Tuning a minibinder against a Burkholderia phosphatase domain

An arginine stands out at this binding site, offering a partner both a positive charge and a long stem to pack against, with an aspartate close by. It belongs to the target, a tyrosine specific protein phosphatases domain-containing protein from Burkholderia ubonensis.

Target sequence: MITAVDFIALNTFTELVPAPDMVAISIGDPAQMPPENLSAFARAVRMEFLDLEPAEVEHYGMPEEVLFSHEQALQLSDFVQALHAERRPYRMVVHCRMGSSRSAAVALVVHQLTGCEFPRRPDAHFANLHVVELAARVTSTVIDVPRKLEGDEPHLYLPLQLQI

Starting binder, 81 residues: MKFKFKGIDKKALQKLYLKLMKAIDKVEQDILNKIEKAFKNNGLLGEEGYRLLSPIVKPIDFAVYWIKKELRQIKKEALKQ

The two are predicted to dock like this:
């Protein structure tokens, strides 16, 4: 069972010594080397895509293969649901390079699929919308992206400490 | 510097390729860390900081993508010998 989810930057992730109940989704750029400590997590999956939306890929002339894909959405859903079906409790750690957009989007998906604790949910307001929308379609769910509340000070979106 | 592709040990070539990929990743991360630190030190936090940082980071991501694609092609050509 996935009991909690968090999203963090790569620099924070690489400093973790994972506990036995920690599982990971590692998000990198295409052909970026995965963090060396990824194999120390109880379970992990690696995905590679850029922080882009379809209109931006077209605008910048990037190949479509750099976008979060339908196949990656299925991989994400399968990984999350398999872990959530186990009786053993897991804490899910999601990272990308900056820890603000791609990993925020994936953490929102994990939270929606499992109903787990998500202390940093209010900080996920820069989530990549293509990731959220594609994953919502693949999983037949509705995923709300948090909006910044009036009067709230923005959190620094550079590397943050793990909250779970 | 003179490179001989013919008869190259495939294991040695793969090891060199991975070293170069790691080096590119480290340089990119160092550049991005410096840019993010400069934004933080000048009070560019939250949404405003993200909106200004994103146009700067994207060209770096694109350049790194194309450099790595070219490096992969060079590796493929070397392995054909």
């Amino acid at each position: 069972m996935i009991t909690a989810v968090d999203f963090i930057a790569l620099n924070t992730f690489t400093e973790l010594v994972p506990a036995p109940d920690m599982v990971a989704i590692s998000i990198g750029d295409p052909a970026q080397m995965p963090p060396e400590n990824l194999s120390a997590f109880a379970r992990a999956v690696r995905m590679e895509f850029l922080d882009l939306e379809p209109a931006e890929v077209e605008h910048y002339g990037m190949p479509e293969e750099v976008l979060f894909s339908h196949e990656q959405a299925l991989q994400l859903s399968d990984f999350v649901q398999a872990l959530h079906a186990e009786r053993r409790p897991y804490r899910m750690v999601v990272h990308c390079r900056m820890g603000s957009s791609r990993s925020a989007a994936v953490a929102l998906v994990v939270h929606q699929l499992t109903g787990c604790e998500f202390p940093r949910r209010p900080d996920a307001h820069f989530a990549n919308l293509h990731v959220v929308e594609l994953a919502a379609r693949v999983t037949s769910t509705v995923i709300d992206v948090p909006r910044k509340l009036e009067g709230d000070e923005p959190h620094l979106y550079l590397p943050l400490q793990l909250q779970i | 510097m003179k490179f001989k592709f013919k008869g190259i040990d495939k294991k040695a070539l793969q090891k060199l390729y991975l070293k170069l990929m790691k080096a590119i990743d480290k340089v990119e991360q160092d550049i991005l860390n410096k840019i993010e630190k400069a934004f933080k030190n000048n009070g560019l936090l939250g949404e405003e900081g993200y909106r200004l940082l994103s146009p700067i980071v994207k060209p770096i991501d694109f350049a790194v993508y194309w450099i790595k694609k070219e490096l992969r092609q060079i590796k493929k050509e070397a392995l054909k010998q």

The binder meets the target with two helices. Each mutant is made from the parent, meaning the best design so far. All structures and effects on binding are computed predictions, not measurements.

Is the mutant with A23E, P55A and D61L predicted to bind better than the starting design?

Result: Yes, it is the better binder in the prediction and becomes the parent. On helix 2, D61 forms a salt bridge with target R97 but sits near the negative target D29. Leucine only grazes both, while the binder's Q29 gains a hydrogen bond to target R97 and its E47 a salt bridge to target K148. Relief of charge repulsion is a plausible cause, though A23E and P55A, which make no steady contact, may contribute, the latter perhaps by steadying helix 2.

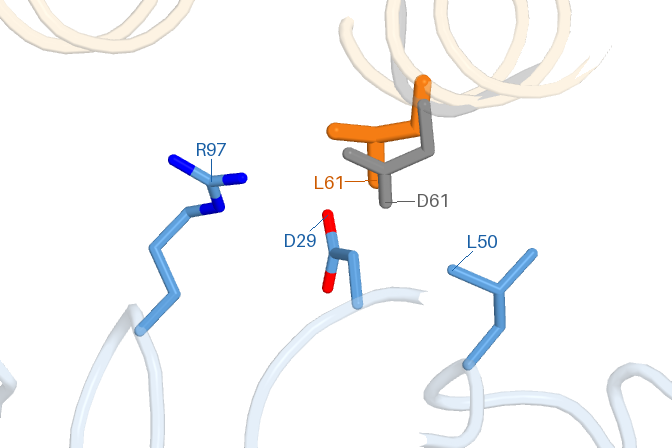
D61L, with the old side chain in gray, the new one in orange and target D29, L50 and R97 in blue. In every panel, a dashed line is a polar contact in that particular model; only those that persist from model to model count as bonds in the text.

True or false: K22R, D25E and K58I would raise the predicted affinity.

Result: False; predicted affinity falls sharply, and no reliable complex emerges. In the parent, K22 rests on target M33, D25 hydrogen bonds to that residue's backbone, and K58 lies against target L52 and Y60 while pairing with target E56. Isoleucine cannot keep that salt bridge, and a longer glutamate may misplace the hydrogen bond.

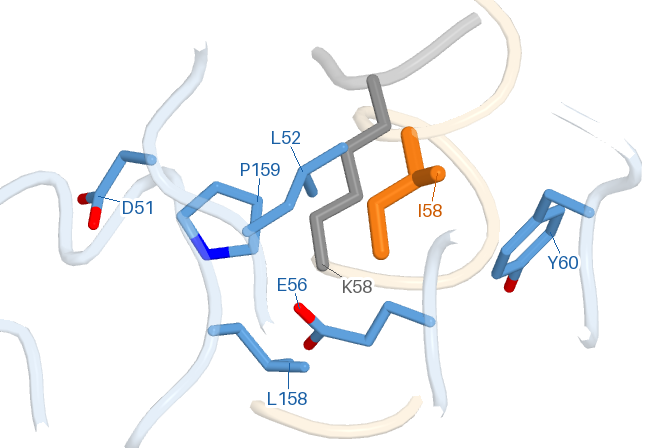
K58I, shown with target residues including L52, E56 and Y60.

What is the verdict on E28K, L32Q and E36I: a help, a hindrance or neither?

Result: A large hindrance to predicted binding, leaving the binder's placement uncertain. The parent's helix 1 holds target R97 through a salt bridge from E28 and packing from L32, while E36 only brushes target L156 and Y157. Lysine probably repels the arginine, and glutamine offers its stem a less hydrophobic partner.

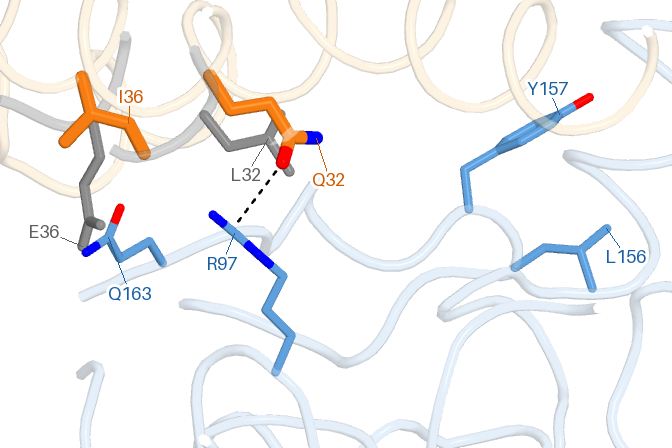
E36I and L32Q, shown with target R97, L156, Y157 and Q163.

Could N33F, Y50E, L61V and Y65R boost predicted binding?

Result: No, they are expected to reduce it greatly, and no dependable pose is found. The parent's N33 and L61 hardly reach the target, but both tyrosines on helix 2 are well engaged. Y50 lies against target M98, S100, F126 and L156, and Y65 covers target P30, M62, P63 and V66 while hydrogen bonding to target E65. Charged side chains probably suit these largely nonpolar patches poorly.

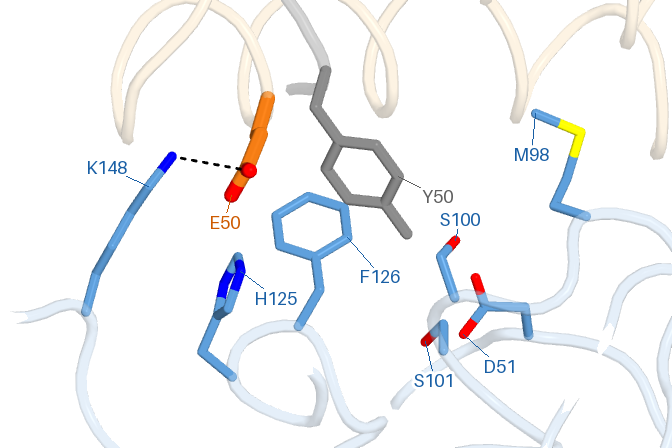
Y50E, shown with target residues including M98, S100 and F126.

How would binding shift if the binder took on E28W, F62Q and K68W?

Result: It is predicted to weaken greatly, with no convincing docked arrangement. The parent's F62 sits among target L50, L52, Y60 and M62, a hydrophobic cluster that glutamine would likely fill poorly. The bulky tryptophans also replace E28, which pairs with target R97, and K68, which hydrogen bonds to the backbone of target A31, so the blame may be shared.

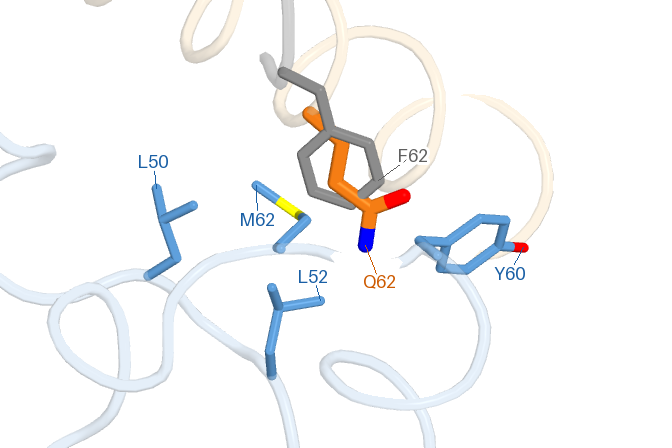
F62Q, shown with target L50, L52, Y60 and M62.

Should I worry about E36M, L53K and W66F, or welcome them?

Result: Some worry is fair, as binding is predicted to worsen. The binder's W66 spans target M62 and P63, whereas the smaller phenylalanine keeps only M62. Lysine at 53 gives up leucine's contact with target L156. Methionine at 36 reaches target M98, but the binder's Y50 stops packing against target M98 and S100, and the salt bridge to target K148 goes. The losses apparently outweigh the gains.

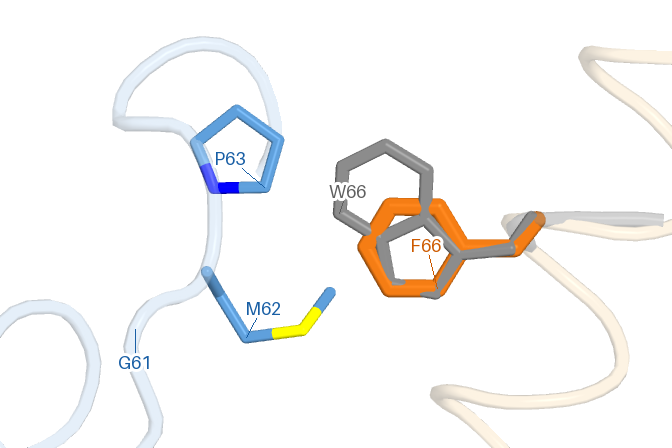
W66F, shown with target G61, M62 and P63.

Is the mutant with E36V, Y50V, R51I and W66R predicted to bind better than the parent?

Result: No, it is computed to be a far poorer binder and cannot be placed reliably. The parent's E36 and R51 make only glancing contact, so suspicion falls on the lost rings. Valine is probably too short to cover target M98 and F126 as Y50 does, and arginine brings charge to where W66 meets the nonpolar target M62 and P63.

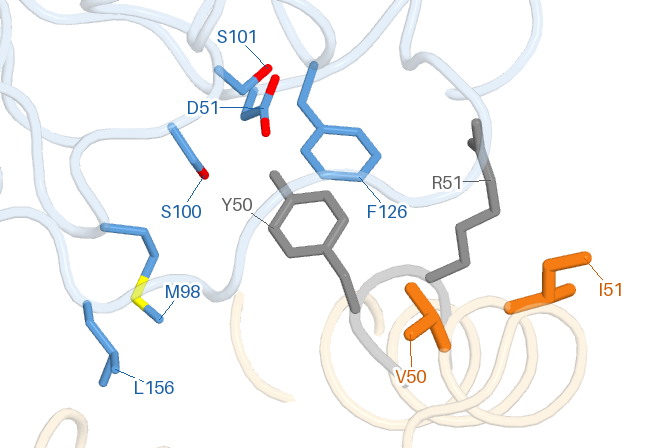
Y50V and R51I, shown with target residues including M98, S100 and F126.

True or false: E28N, L32I and R51H would raise the predicted affinity.

Result: False; predicted affinity stays about level, and the parent is kept. Asparagine at 28 gives up the salt bridge to target R97 but also removes a negative charge beside target D29, effects that may cancel. Isoleucine at 32 preserves the packing against that arginine. Histidine at 51 settles on target F126, while the binder's L53 loses its hold on target L156.

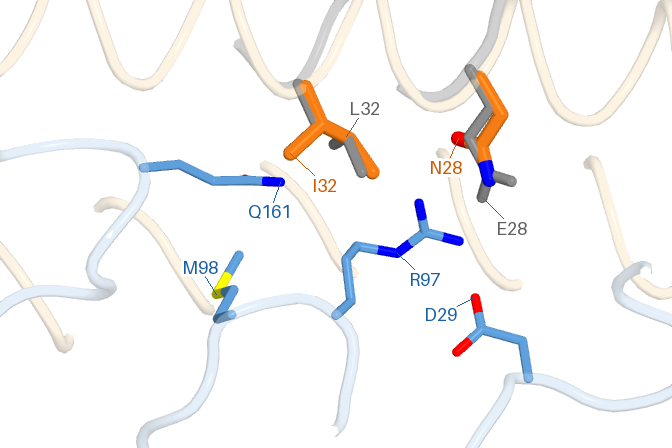
E28N and L32I, shown with target D29, R97, M98 and Q161.

Are L32E, E47D, L53M and K58H a help, a hindrance or neither?

Result: A large hindrance to predicted binding. Glutamate at 32 gains a salt bridge to target R97, but other contacts give way. Histidine at 58 keeps target L52 while losing target E56 and Y60, aspartate at 47 fails to pair with target K148, and methionine at 53 finds no steady partner. The new charge pair seems unable to make up for a looser helix 2.

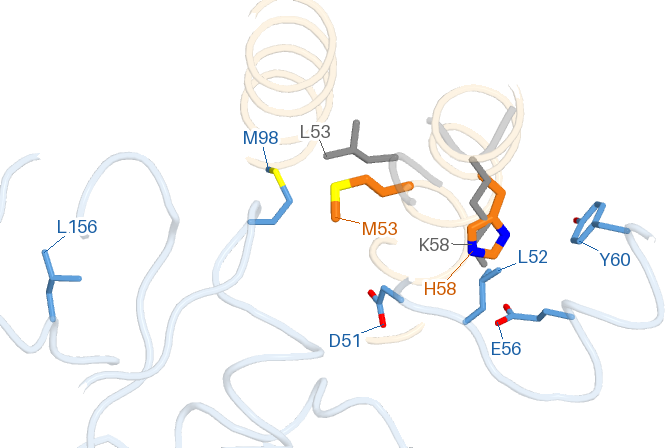
K58H and L53M, shown with target residues including L52, E56, Y60 and L156.

Could K22M, D25H, E28W and L53W boost predicted binding?

Result: No, they are expected to reduce it greatly, and the modelled complex is unreliable. Helix 1 loses D25, which bonds to the backbone of target M33, its neighbor K22, and E28, the partner of target R97. Larger rings may fit these polar sites badly, and tryptophan may crowd the spot where L53 meets target L156.

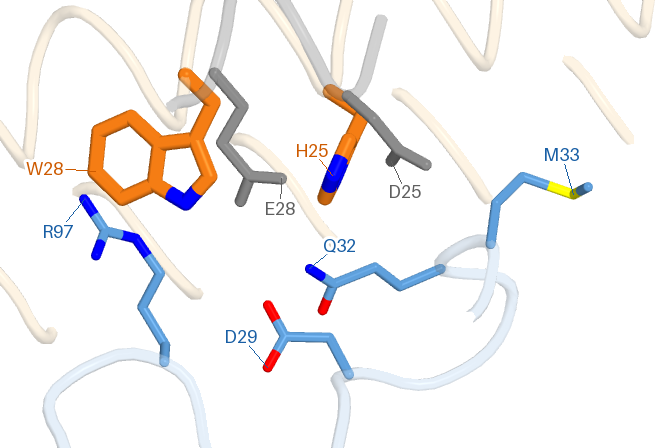
D25H and E28W, shown with target D29, Q32, M33 and R97.

How would binding shift if the binder took on L32I, L45V, E47D and R51I?

Result: It is predicted to strengthen, and this mutant becomes the parent. Aspartate at 47 keeps the contact with target F126 and the salt bridge to target K148, and adds a hydrogen bond to target H125. Isoleucine at 51 lies against target F126, which arginine only skimmed. Isoleucine at 32 stays on target R97, and valine at loop position 45 grazes target Y157, which the binder's L53 now packs against.

A closer fit around the target's F126 ring may explain the gain. Yet E47D and R51I each also appear in a much poorer mutant, so the accompanying replacements matter and none earns the credit alone.

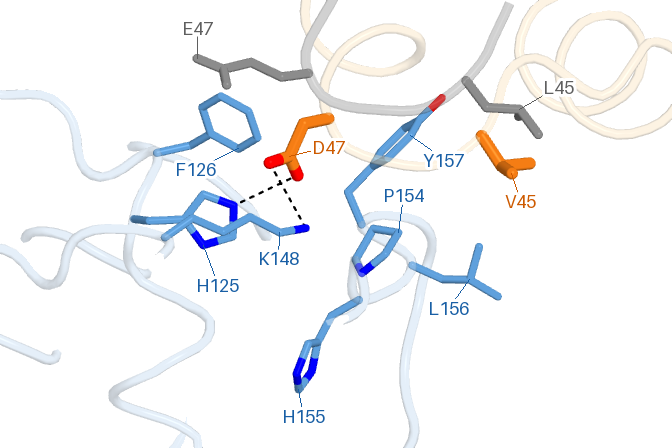
E47D and L45V, shown with target residues including H125, F126, K148 and Y157.

Should I worry about M21F, K22S, D25L and F39Q, or welcome them?

Result: Worry is warranted, as binding is predicted to worsen greatly, with no trustworthy pose. The parent's M21 and F39 scarcely reach the target, but K22 and D25 hold target M33 and Q32. Serine offers less packing surface than lysine, and a leucine side chain cannot make aspartate's hydrogen bond, so this part of helix 1 may lose its footing.

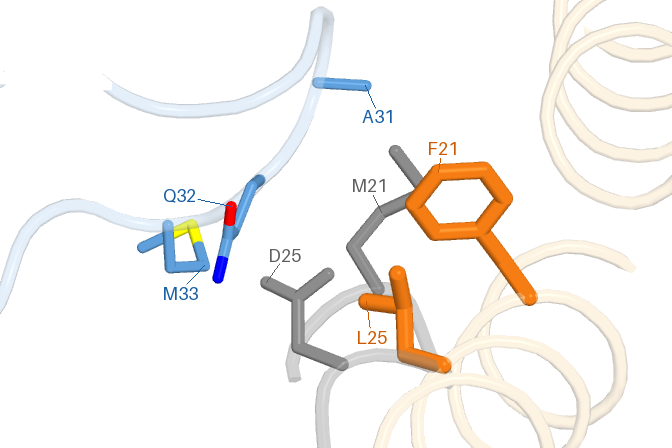
D25L and M21F, shown with target A31, Q32 and M33.

Is the mutant with N33S, L53E, L61M and K68Q predicted to bind better than the parent?

Result: No, it is modelled as a far poorer binder, with its position unresolved. In the parent, N33 hydrogen bonds to target N11 and K68 to the backbone of target A31, and shorter side chains may not reach. L53E puts a charge where leucine meets target M98 and Y157, a likely penalty. L61 makes little contact, so methionine's role is unclear.

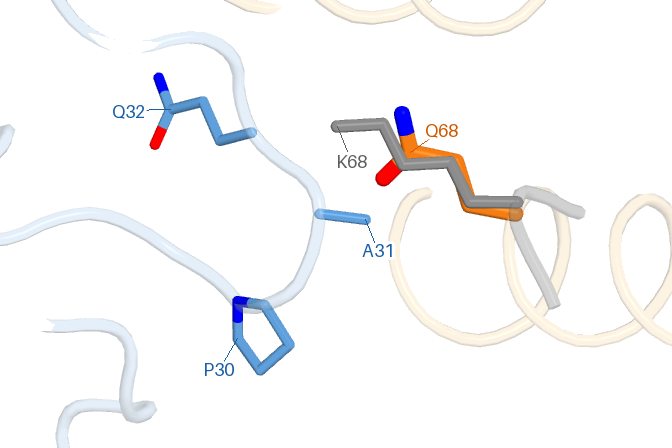
K68Q, shown with target P30, A31 and Q32.

True or false: F5I, K10E and E28V would raise the predicted affinity.

Result: False; predicted affinity is about unchanged, and the parent stays. Binder positions 5 and 10 have no steady target contact before or after. Valine at 28 sheds both the attraction to target R97 and the repulsion from target D29, much as asparagine does, which suggests that this salt bridge is dispensable. Some packing by the binder's L53 and K58 also goes, without evident cost.

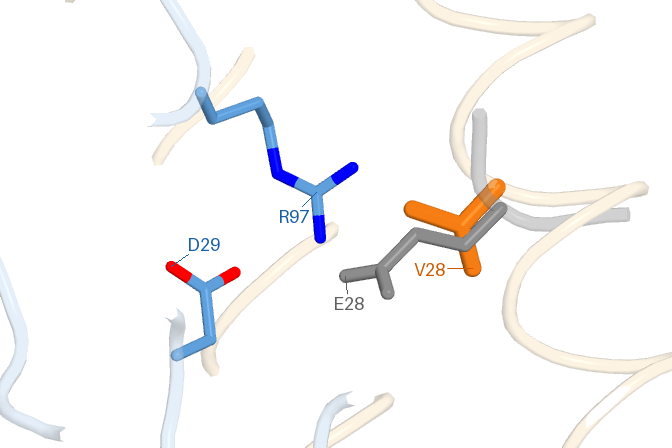
E28V, shown with target D29 and R97.

What is the verdict on D25M, E36I, Y65W and K68N: a help, a hindrance or neither?

Result: A large hindrance to predicted binding, and the binder shifts on the target. Methionine at 25 touches target A31 and Q32 but loses the backbone bond to target M33, and asparagine at 68 lets go of target A31. Tryptophan at 65 keeps target M62 and P63 but loses target P30, V66 and the hydrogen bond to target E65. Position 36 remains marginal. The lost hydrogen bonds may be what keeps the parent aligned.

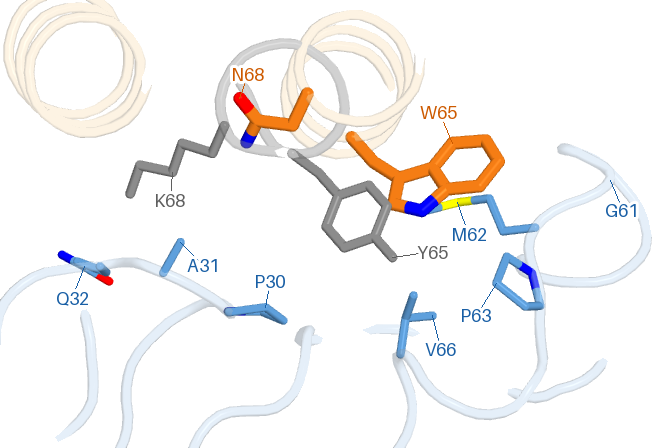
Y65W and K68N, shown with target residues including P30, A31, M62, P63 and V66.

The best design overall carries A23E, L32I, L45V, E47D, R51I, P55A and D61L. It is predicted to bind better than the start, and its interface is modelled with confidence.

Final sequence: MKFKFKGIDKKALQKLYLKLMKEIDKVEQDIINKIEKAFKNNGLVGDEGYILLSAIVKPILFAVYWIKKELRQIKKEALKQ

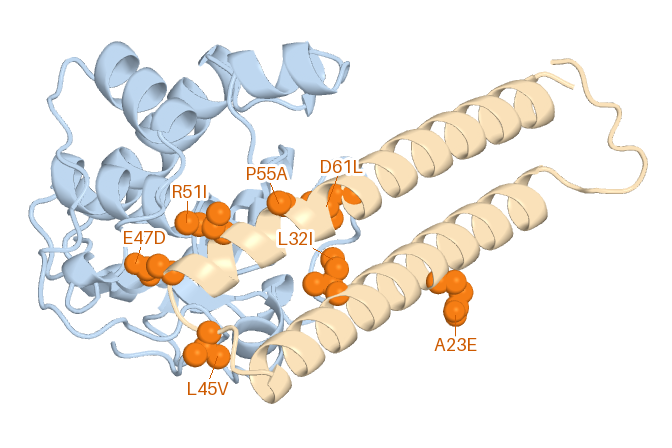
The whole final complex, with the target in pale blue, the binder in pale orange and the side chains that differ from the start as orange spheres.

What does this target want from a binder? Every mutant combines replacements, so the preferences are inferred. On helix 2, the predictions favor aromatic rings: Y50 against target F126 and Y157, F62 in the cluster around target L52, and Y65 and W66 over target M62 and P63. They also favor an acid at 47 for target K148, hydrophobic I51 and L53 beside the binder's Y50, and lysines at 58 and 68 for target E56 and the backbone of target A31.

On helix 1, they favor K22 and D25 at target M33, Q29 and N33 for hydrogen bonds to target R97 and N11, and leucine or isoleucine at 32 against the arginine. Near target D29, the binder seems to need no acid: leucine serves at 61, and asparagine or valine is tolerated at 28. The predictions argue against lysine or tryptophan at 28, polar side chains at 32, charge at 53, and exchanging the interface rings or the side chains that bond to the target's backbone.